# Nanobody design against a Sphingomonas DUF2218 protein

The target was the DUF2218 domain-containing protein from Sphingomonas.

Target sequence: MTNQCEGRVATASASRYLQQLCKHWSRRFAVEFDAATGRVPFDNGAVLELTAHDDSLALVLSVPTDGNDDRMRGVVEEHLNRFAFREAPLPFEWQEWKVNGHD

Starting nanobody, numbered sequentially along the chain: QVQLQESGGGLVQAGGSLRLSCAASGTTISDNWSGWYRQAPGKERELVAGIDDDGDAGYADSVKSRFTISRDNAKNTVYLQMNSLKPEDTAVYYCAADDVGLLDYLYWGQGTQVTVSS

Co-folded model of the target and the binder:
Amino acid sequence: MTNQCEGRVATASASRYLQQLCKHWSRRFAVEFDAATGRVPFDNGAVLELTAHDDSLALVLSVPTDGNDDRMRGVVEEHLNRFAFREAPLPFEWQEWKVNGHD
Amino acid sequence: QVQLQESGGGLVQAGGSLRLSCAASGTTISDNWSGWYRQAPGKERELVAGIDDDGDAGYADSVKSRFTISRDNAKNTVYLQMNSLKPEDTAVYYCAADDVGLLDYLYWGQGTQVTVSS
Repeated sequence: MTNQCEGRVATASASRYLQQLCKHWSRRFAVEFDAATGRVPFDNGAVLELTAHDDSLALVLSVPTDGNDDRMRGVVEEHLNRFAFREAPLPFEWQEWKVNGHD
Repeated sequence: QVQLQESGGGLVQAGGSLRLSCAASGTTISDNWSGWYRQAPGKERELVAGIDDDGDAGYADSVKSRFTISRDNAKNTVYLQMNSLKPEDTAVYYCAADDVGLLDYLYWGQGTQVTVSS
């Protein structure tokens, strides 16, 4: 059982930030990515999926129902803001957390 | 164990220059994001400049064009060149490093004081 949160960041540099973030985390996690999509499976069971569009970066964050929702969202925001420093703070727009029936 | 040691702070007149250094051990800074933060009395710590593992640098608007972040990979050291200093740049400057060994924390140095007199 996971909680899932969809997010979006308005930026013209979505593919650049996606690749920087995925490259950074590929040193520790089994990340799969290209210029348009990425998937970061963290070692605590959380998964971040990224999709780069021309004018935005789309995010899907799935977190096990163990109380780490806000922590993992903060991890994502802090890392993206570091890589996107020239336009930070990034304008994150998150939807409400939803319970996902995936085990 | 990751350790970060800042140096190069001090007292300087407005319009002057300083170069801060951050020597790292226990991590390879060229594999990671590194940055400089500052904290003035009574204010929150703010990110001033960052450099990623590809060498791309970014700056806060308040220091853009006056400060330059760089690193020397052979010395495992990050630098902050501060030119055209203003009294409002007065703060404790902290080196920070992101290492994948710590998912949601930065490693921090102890800080070095920069004081710019008018």

All structures and outcomes here were computed, so they are predictions of binding and not measurements.

1. The first round replaced N with F at position 32, in the binder's CDR1, and this was expected to hurt binding. N32 had formed a hydrogen bond with R27, on a target helix, and the variant could not be placed reliably against the target. A phenyl ring cannot supply that bond, which suggested that the position suited a small polar side chain. The starting design remained the incumbent.

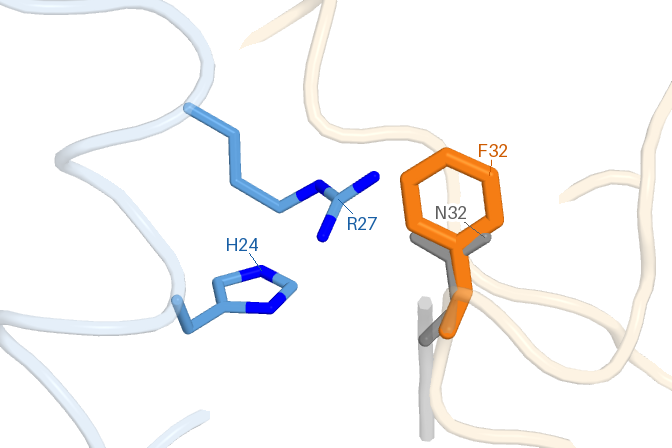
N to F at binder position 32, near target H24 and R27, with the old side chain gray, the new one orange and target residues blue. Dashes in these pictures mark polar contacts in a single prediction; the text follows the consensus of the predictions, so the two can differ.

2. Two replacements came together, A to N at position 57 in CDR2 and L to M at position 103 in CDR3. The pair was expected to hurt and was discarded. Binder A57 had hydrogen bonded through its backbone to target R86, while binder L103 had rested against the hydrophobic target residues F29, F42 and V75. The variant's binding geometry was uncertain, and the loss could not be assigned to either replacement alone.

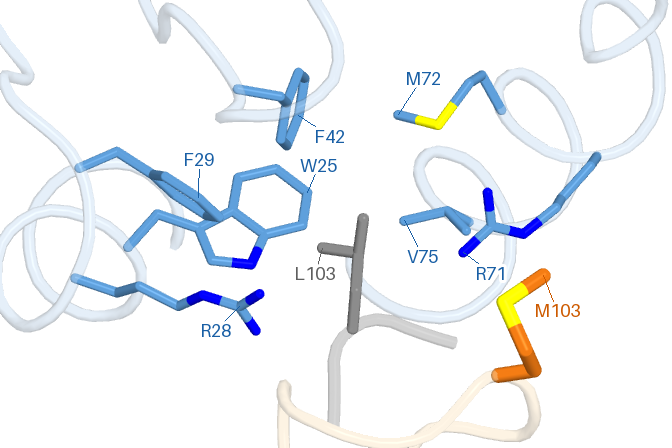
L to M at binder position 103, with the variant laid onto the earlier design's pose, near target residues including F29, F42 and V75.

3. Changing D to I at position 98, in CDR3, was expected to hurt. The binder's aspartate had made a hydrogen bond to target H79 and a salt bridge to target R82, roughly a helical turn apart. Isoleucine can make neither interaction, which probably explained why no dependable complex emerged. The aspartate stayed.

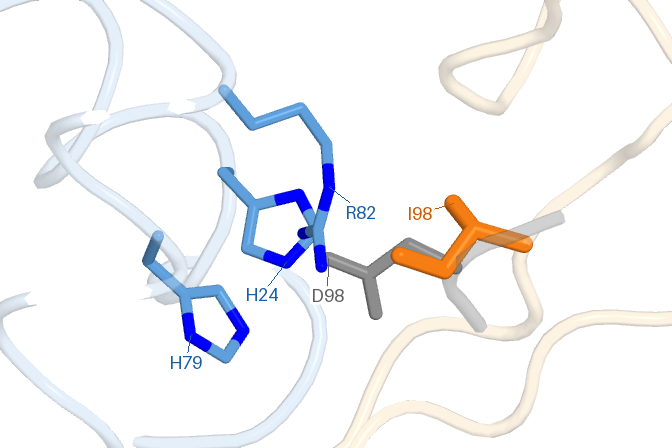
D to I at binder position 98, with target H24, H79 and R82.

4. This round combined G to T at position 101 with D to E at position 104, both in CDR3. Together they were expected to help, and the variant became the incumbent. Binder G101 had only grazed target R28, whereas T101 made a backbone hydrogen bond to it. Binder E104 lay against target R71 and formed a salt bridge with it, as D104 had. Elsewhere, binder W33 gained contact with target F83, and binder A60 lost contact with target F85. Threonine may have steadied the loop, since glycine is very flexible, and glutamate's longer reach may have suited the arginine, but their contributions could not be separated.

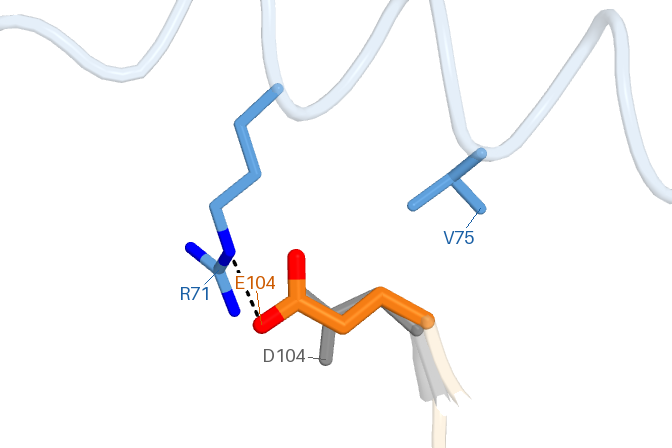
D to E at binder position 104, with target R71 and V75.

5. L to M at position 103 was now tried alone and was expected to hurt greatly. In the incumbent, this CDR3 leucine sat in a hydrophobic pocket formed by target W25, F29, F42, M72 and V75. With methionine, the model found no convincing way to seat the binder. Both side chains are nonpolar, so the likely difference was shape: leucine is branched and compact, while methionine is longer and more flexible. Leucine was retained.

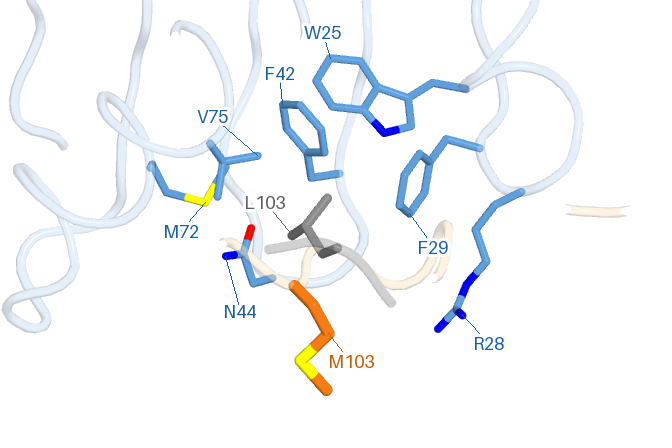
L to M at binder position 103, among target residues including W25, F29, F42, M72 and V75.

6. A large setback was expected from D to E at position 52, in CDR2. Binder D52 had formed a salt bridge with R16 and a hydrogen bond with Q20, both on a target helix. Glutamate preserved the charge, yet the variant's placement was unreliable. The added methylene may have carried the carboxylate beyond the spot where it could serve both partners. The incumbent stood.

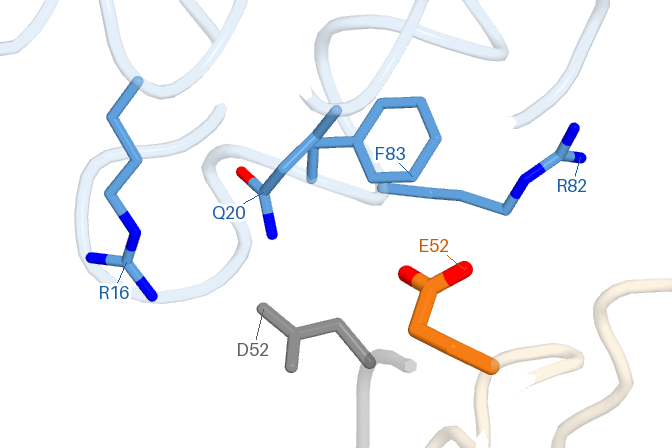
D to E at binder position 52, with target R16, Q20, R82 and F83.

7. D to E at position 31, in CDR1, was expected to make little difference. Binder D31 had made a backbone hydrogen bond to target R27, while E31 only brushed that residue. The weaker contact carried no evident cost, so this position seemed more forgiving of a longer acid than position 52. With nothing gained, the replacement was not adopted.

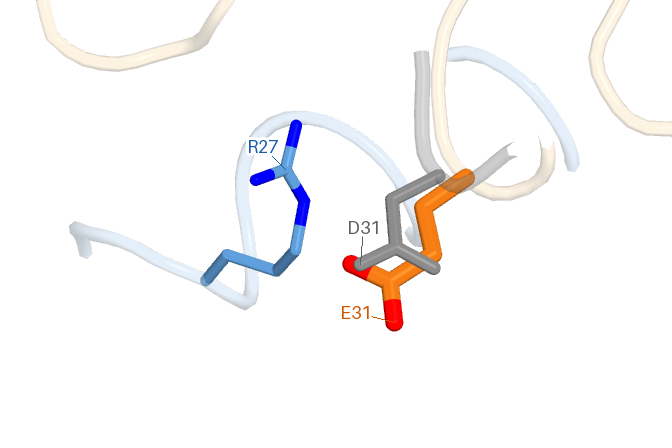
D to E at binder position 31, with target R27.

8. Replacing L with F at position 102, in CDR3, was expected to hurt badly, and the leucine was kept. Both the old and new side chains had only marginal contact with target R28, so the local contacts did not explain the result. Farther away, binder W33 lost its contact with target F83. The bulkier ring might have disturbed the loop and shifted the whole binder.

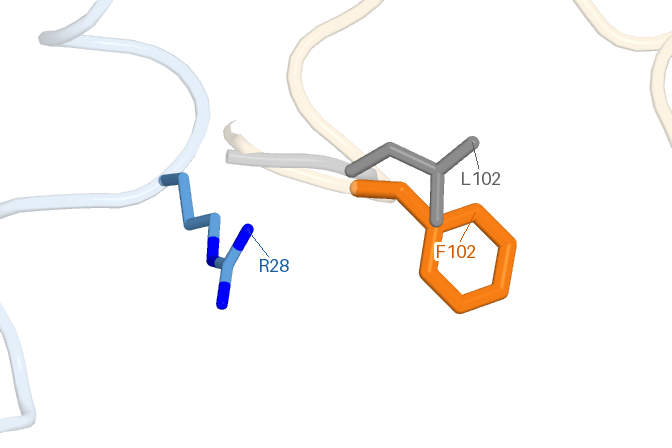
L to F at binder position 102, with target R28.

9. The next replacement, D to T at position 56 in CDR2, was expected to hurt considerably. Binder D56 had formed a salt bridge with target R16, and the variant had no trustworthy bound arrangement. Threonine is polar but neutral, so the result suggested that a hydroxyl was a poor substitute for a negative charge beside this arginine. The incumbent was unchanged.

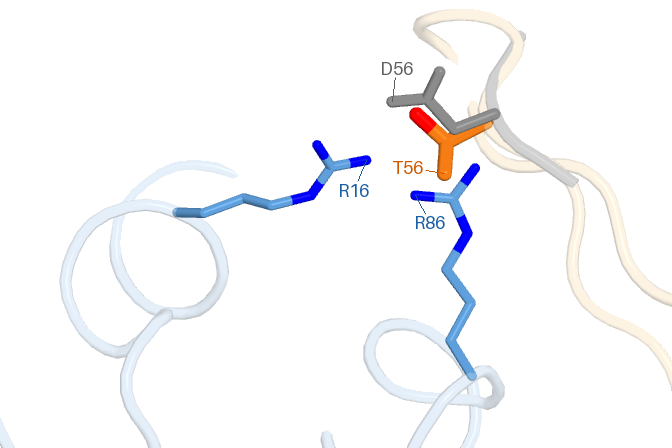
D to T at binder position 56, with the variant laid onto the earlier design's pose, near target R16 and R86.

10. D to N at position 98 was paired with D to E at position 99, both in CDR3. The combination was expected to do substantial harm and was dropped. Binder D98 had bonded to target H79 and R82, whereas binder D99 had scarcely reached target H24. The variant's position on the target was left in doubt. Asparagine resembles aspartate in size but cannot form the salt bridge to R82. That explanation agreed with round 3, although a contribution from E99 could not be excluded.

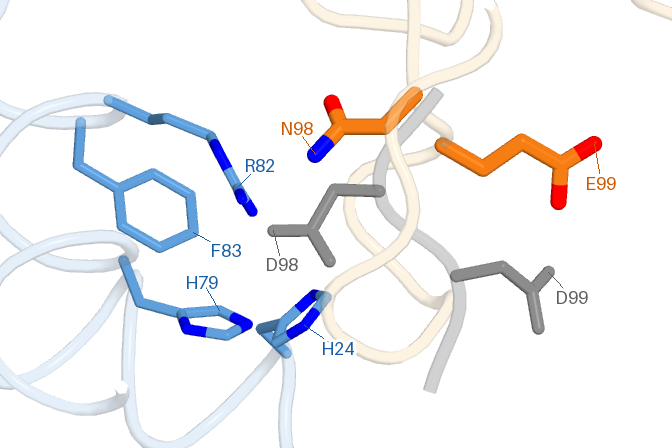
D to N at binder position 98 and D to E at position 99, with target H24, H79, R82 and F83.

11. L to V at position 106, in CDR3, was expected to hurt severely. Binder L106 had leaned against target R82, and no reliable complex was obtained with valine. Arginine has a nonpolar stem that can support a hydrophobic neighbor. Valine is shorter than leucine and branches next to the backbone, so it may have fitted that surface poorly. Leucine stayed in place.

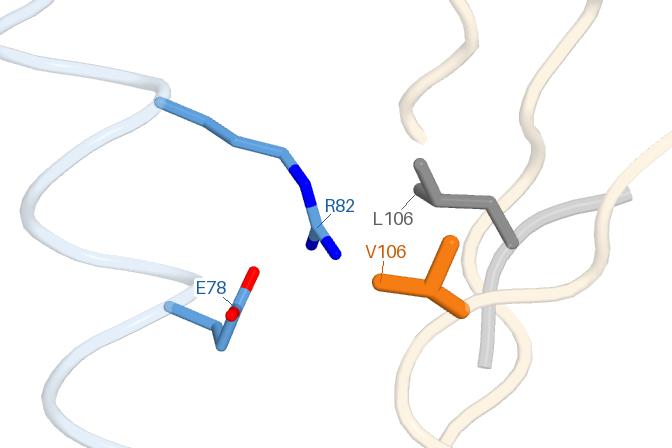
L to V at binder position 106, with target E78 and R82.

12. For V to I at position 100, in CDR3, the expectation was that it would hurt a great deal. Binder V100 had nestled against target H24, W25, R27 and R28 and made a backbone hydrogen bond to R28. Isoleucine adds only one carbon, yet the model could not settle on how the variant bound. There was probably little spare room against this helix. The replacement was rejected.

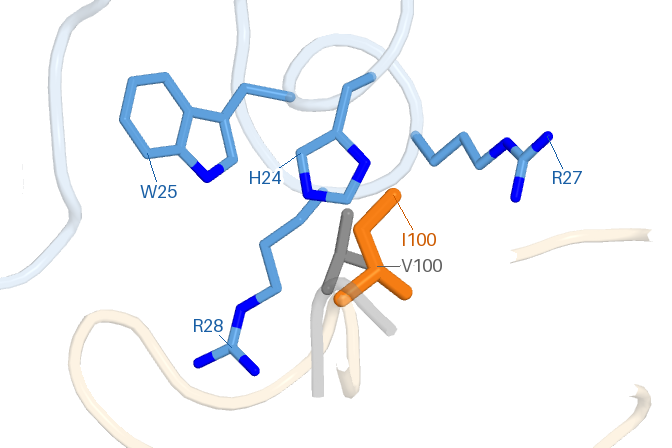
V to I at binder position 100, with target H24, W25, R27 and R28.

13. G to D at position 58, in CDR2, was expected to hurt markedly and was not carried forward. Binder G58 had barely met the target's loop residues F85 and R86. D58 pressed against both and formed a salt bridge with R86, while binder D53 and D98 gained close contact with target R27 and R82, respectively. However, binder N32 lost its hydrogen bond to target R27, binder D52 lost its hydrogen bond to target Q20, and binder D53 lost its salt bridge to target K23. Binder K64 also came near the like-charged target R86. The new side chain seemed to have shifted the binder, buying a local attraction at the expense of the wider interface.

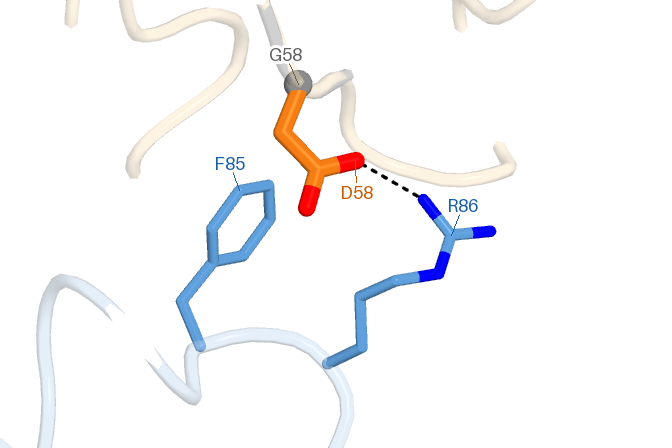
G to D at binder position 58, with the old binder laid onto the new pose, near target F85 and R86.

14. This round made two CDR3 replacements, T to I at position 101 and E to D at position 104. They were expected to hurt, so the incumbent was kept. Binder I101 preserved the backbone hydrogen bond to target R28. Binder D104 preserved the salt bridge to target R71 but lacked the close packing that E104 had with it. The shorter acid, the missing threonine hydroxyl, or both could have been responsible.

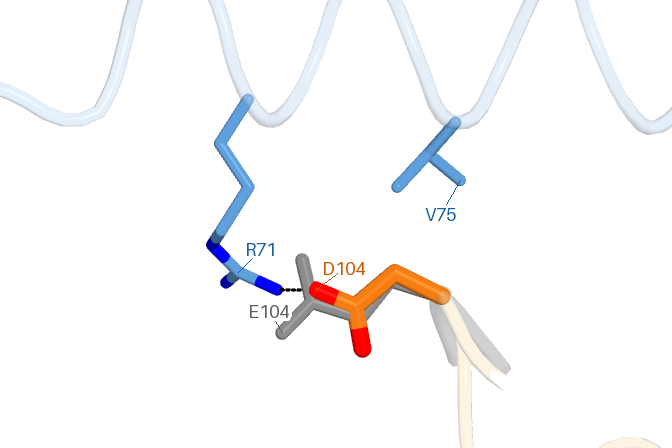
E to D at binder position 104, with target R71 and V75.

15. V to P at position 100, in CDR3, was expected to help greatly, and this variant took over as the incumbent. Like valine, the binder's proline lay against target H24 and R27 and made a backbone hydrogen bond to target R28. It gave up valine's packing against target W25 and R28, so more extensive contact did not explain the gain. Proline restricts the backbone and may have held the loop in a shape suited to binding. Its compact ring also fitted the idea, from round 12, that space here was limited.

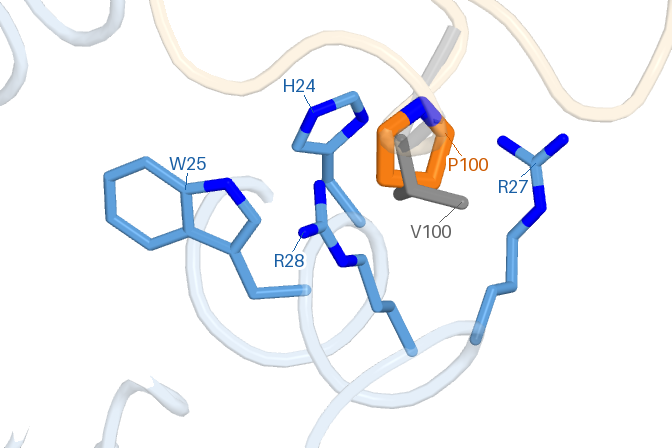
V to P at binder position 100, with target H24, W25, R27 and R28.

16. L to I at position 106, in CDR3, was expected to hurt heavily. Binder L106 had still rested on target R82, and the variant yielded no credible docking arrangement. Isoleucine matches leucine in size but, like valine in round 11, branches next to the backbone. Together the two rounds suggested that the branch point mattered, either for the fit against R82 or for the loop's conformation. Leucine was again retained.

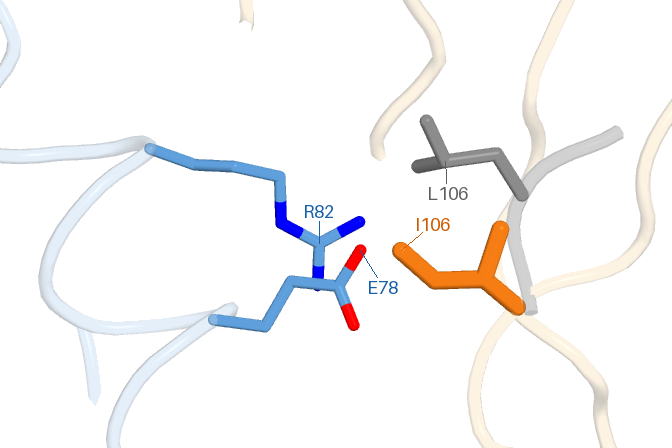
L to I at binder position 106, with target E78 and R82.

17. D to S at position 53, in CDR2, was expected to help, and it entered the incumbent. Binder D53 had formed a salt bridge with target K23, whereas S53 hydrogen bonded to both K23 and Q20 of the target. Neighboring binder D54 gained a salt bridge to K23 and a hydrogen bond to Q20, while binder D52 exchanged its hydrogen bond to Q20 for packing contact. Serine may have relieved repulsion in a run of aspartates, with D54 taking over the pairing with the lysine.

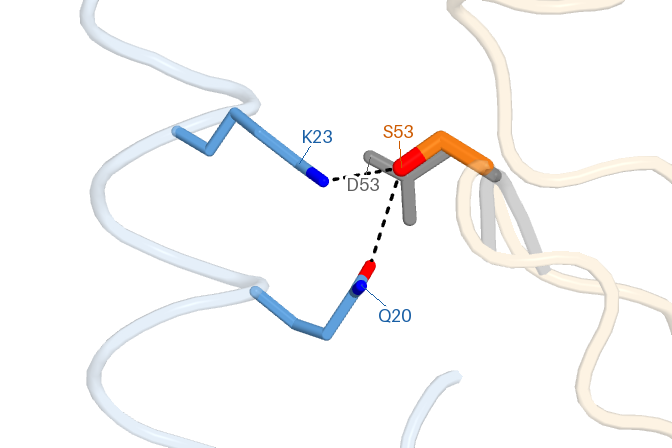
D to S at binder position 53, with target Q20 and K23.

18. N to F at position 32 in CDR1 was combined with E to D at position 104 in CDR3. The pair was expected to hurt sharply and was set aside. Binder F32 made no consistent target contact, where N32 had hydrogen bonded to target R27. Binder D104 kept the salt bridge to target R71 but lost the packing against it. Binder D52, S53 and D54 also lost their contacts with target Q20, which suggested a disturbance reaching into CDR2. Round 1 made F32 a plausible cause, but the share due to D104 was unknown.

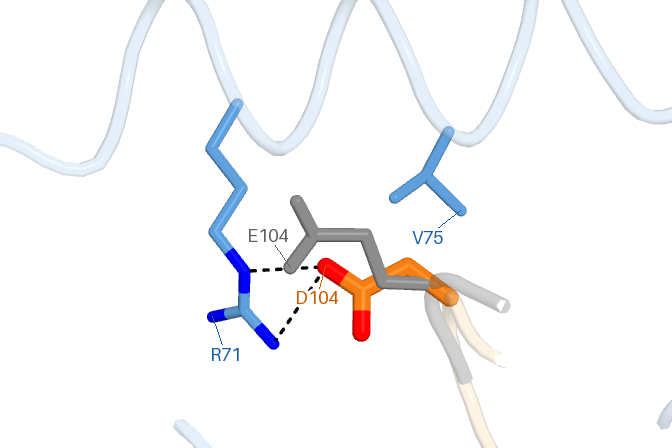
E to D at binder position 104, with target R71 and V75.

The best design overall was the incumbent from round 17. It carried D to S at position 53, V to P at position 100, G to T at position 101 and D to E at position 104. It was predicted to bind far better than the starting nanobody, and its interface was modelled with confidence.

Final sequence: QVQLQESGGGLVQAGGSLRLSCAASGTTISDNWSGWYRQAPGKERELVAGIDSDGDAGYADSVKSRFTISRDNAKNTVYLQMNSLKPEDTAVYYCAADDPTLLEYLYWGQGTQVTVSS

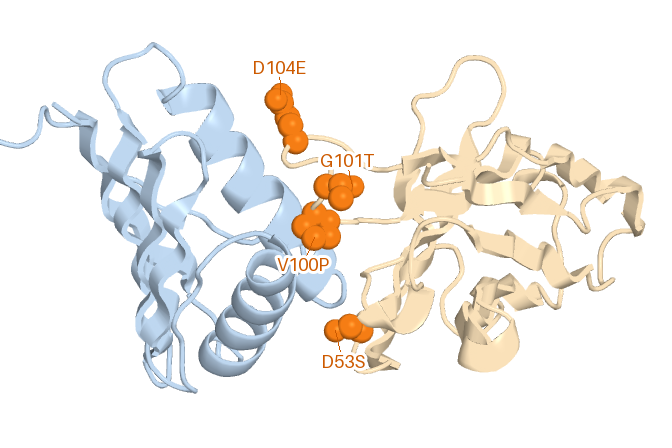
The final complex, with the target pale blue, the binder pale orange and the side chains that differ from the start as orange spheres.

The predictions favored a binder that met this arginine-rich target with well-placed acids and closely fitted nonpolar side chains. In CDR3, they favored leucine at 103 for the target pocket of W25, F29, F42, M72 and V75, aspartate at 98 for target H79 and R82, and leucine at 106 against R82. Compact, rigid proline suited position 100, beside target H24 and R27. Threonine at 101, bonding through its backbone to target R28, and glutamate at 104, paired with target R71, were favored as a combination.

In CDR2, the predictions favored aspartates at 52 and 56 for target R16, with D56 also reaching target R86, and serine at 53 beside D54 for target Q20 and K23. In CDR1, they favored asparagine at 32 for target R27. Binder W33, against target R82 and F83, and framework L47, against target F85, also supported the modelled interface but were never varied.

The predictions argued against removing the charge at binder positions 56 and 98, adding bulk at 32, 100 and 102, or placing aspartate at 58. They also disfavored several seemingly conservative replacements, namely glutamate at 52, methionine at 103, and valine or isoleucine at 106, where the exact length and branching of the side chain appeared to matter.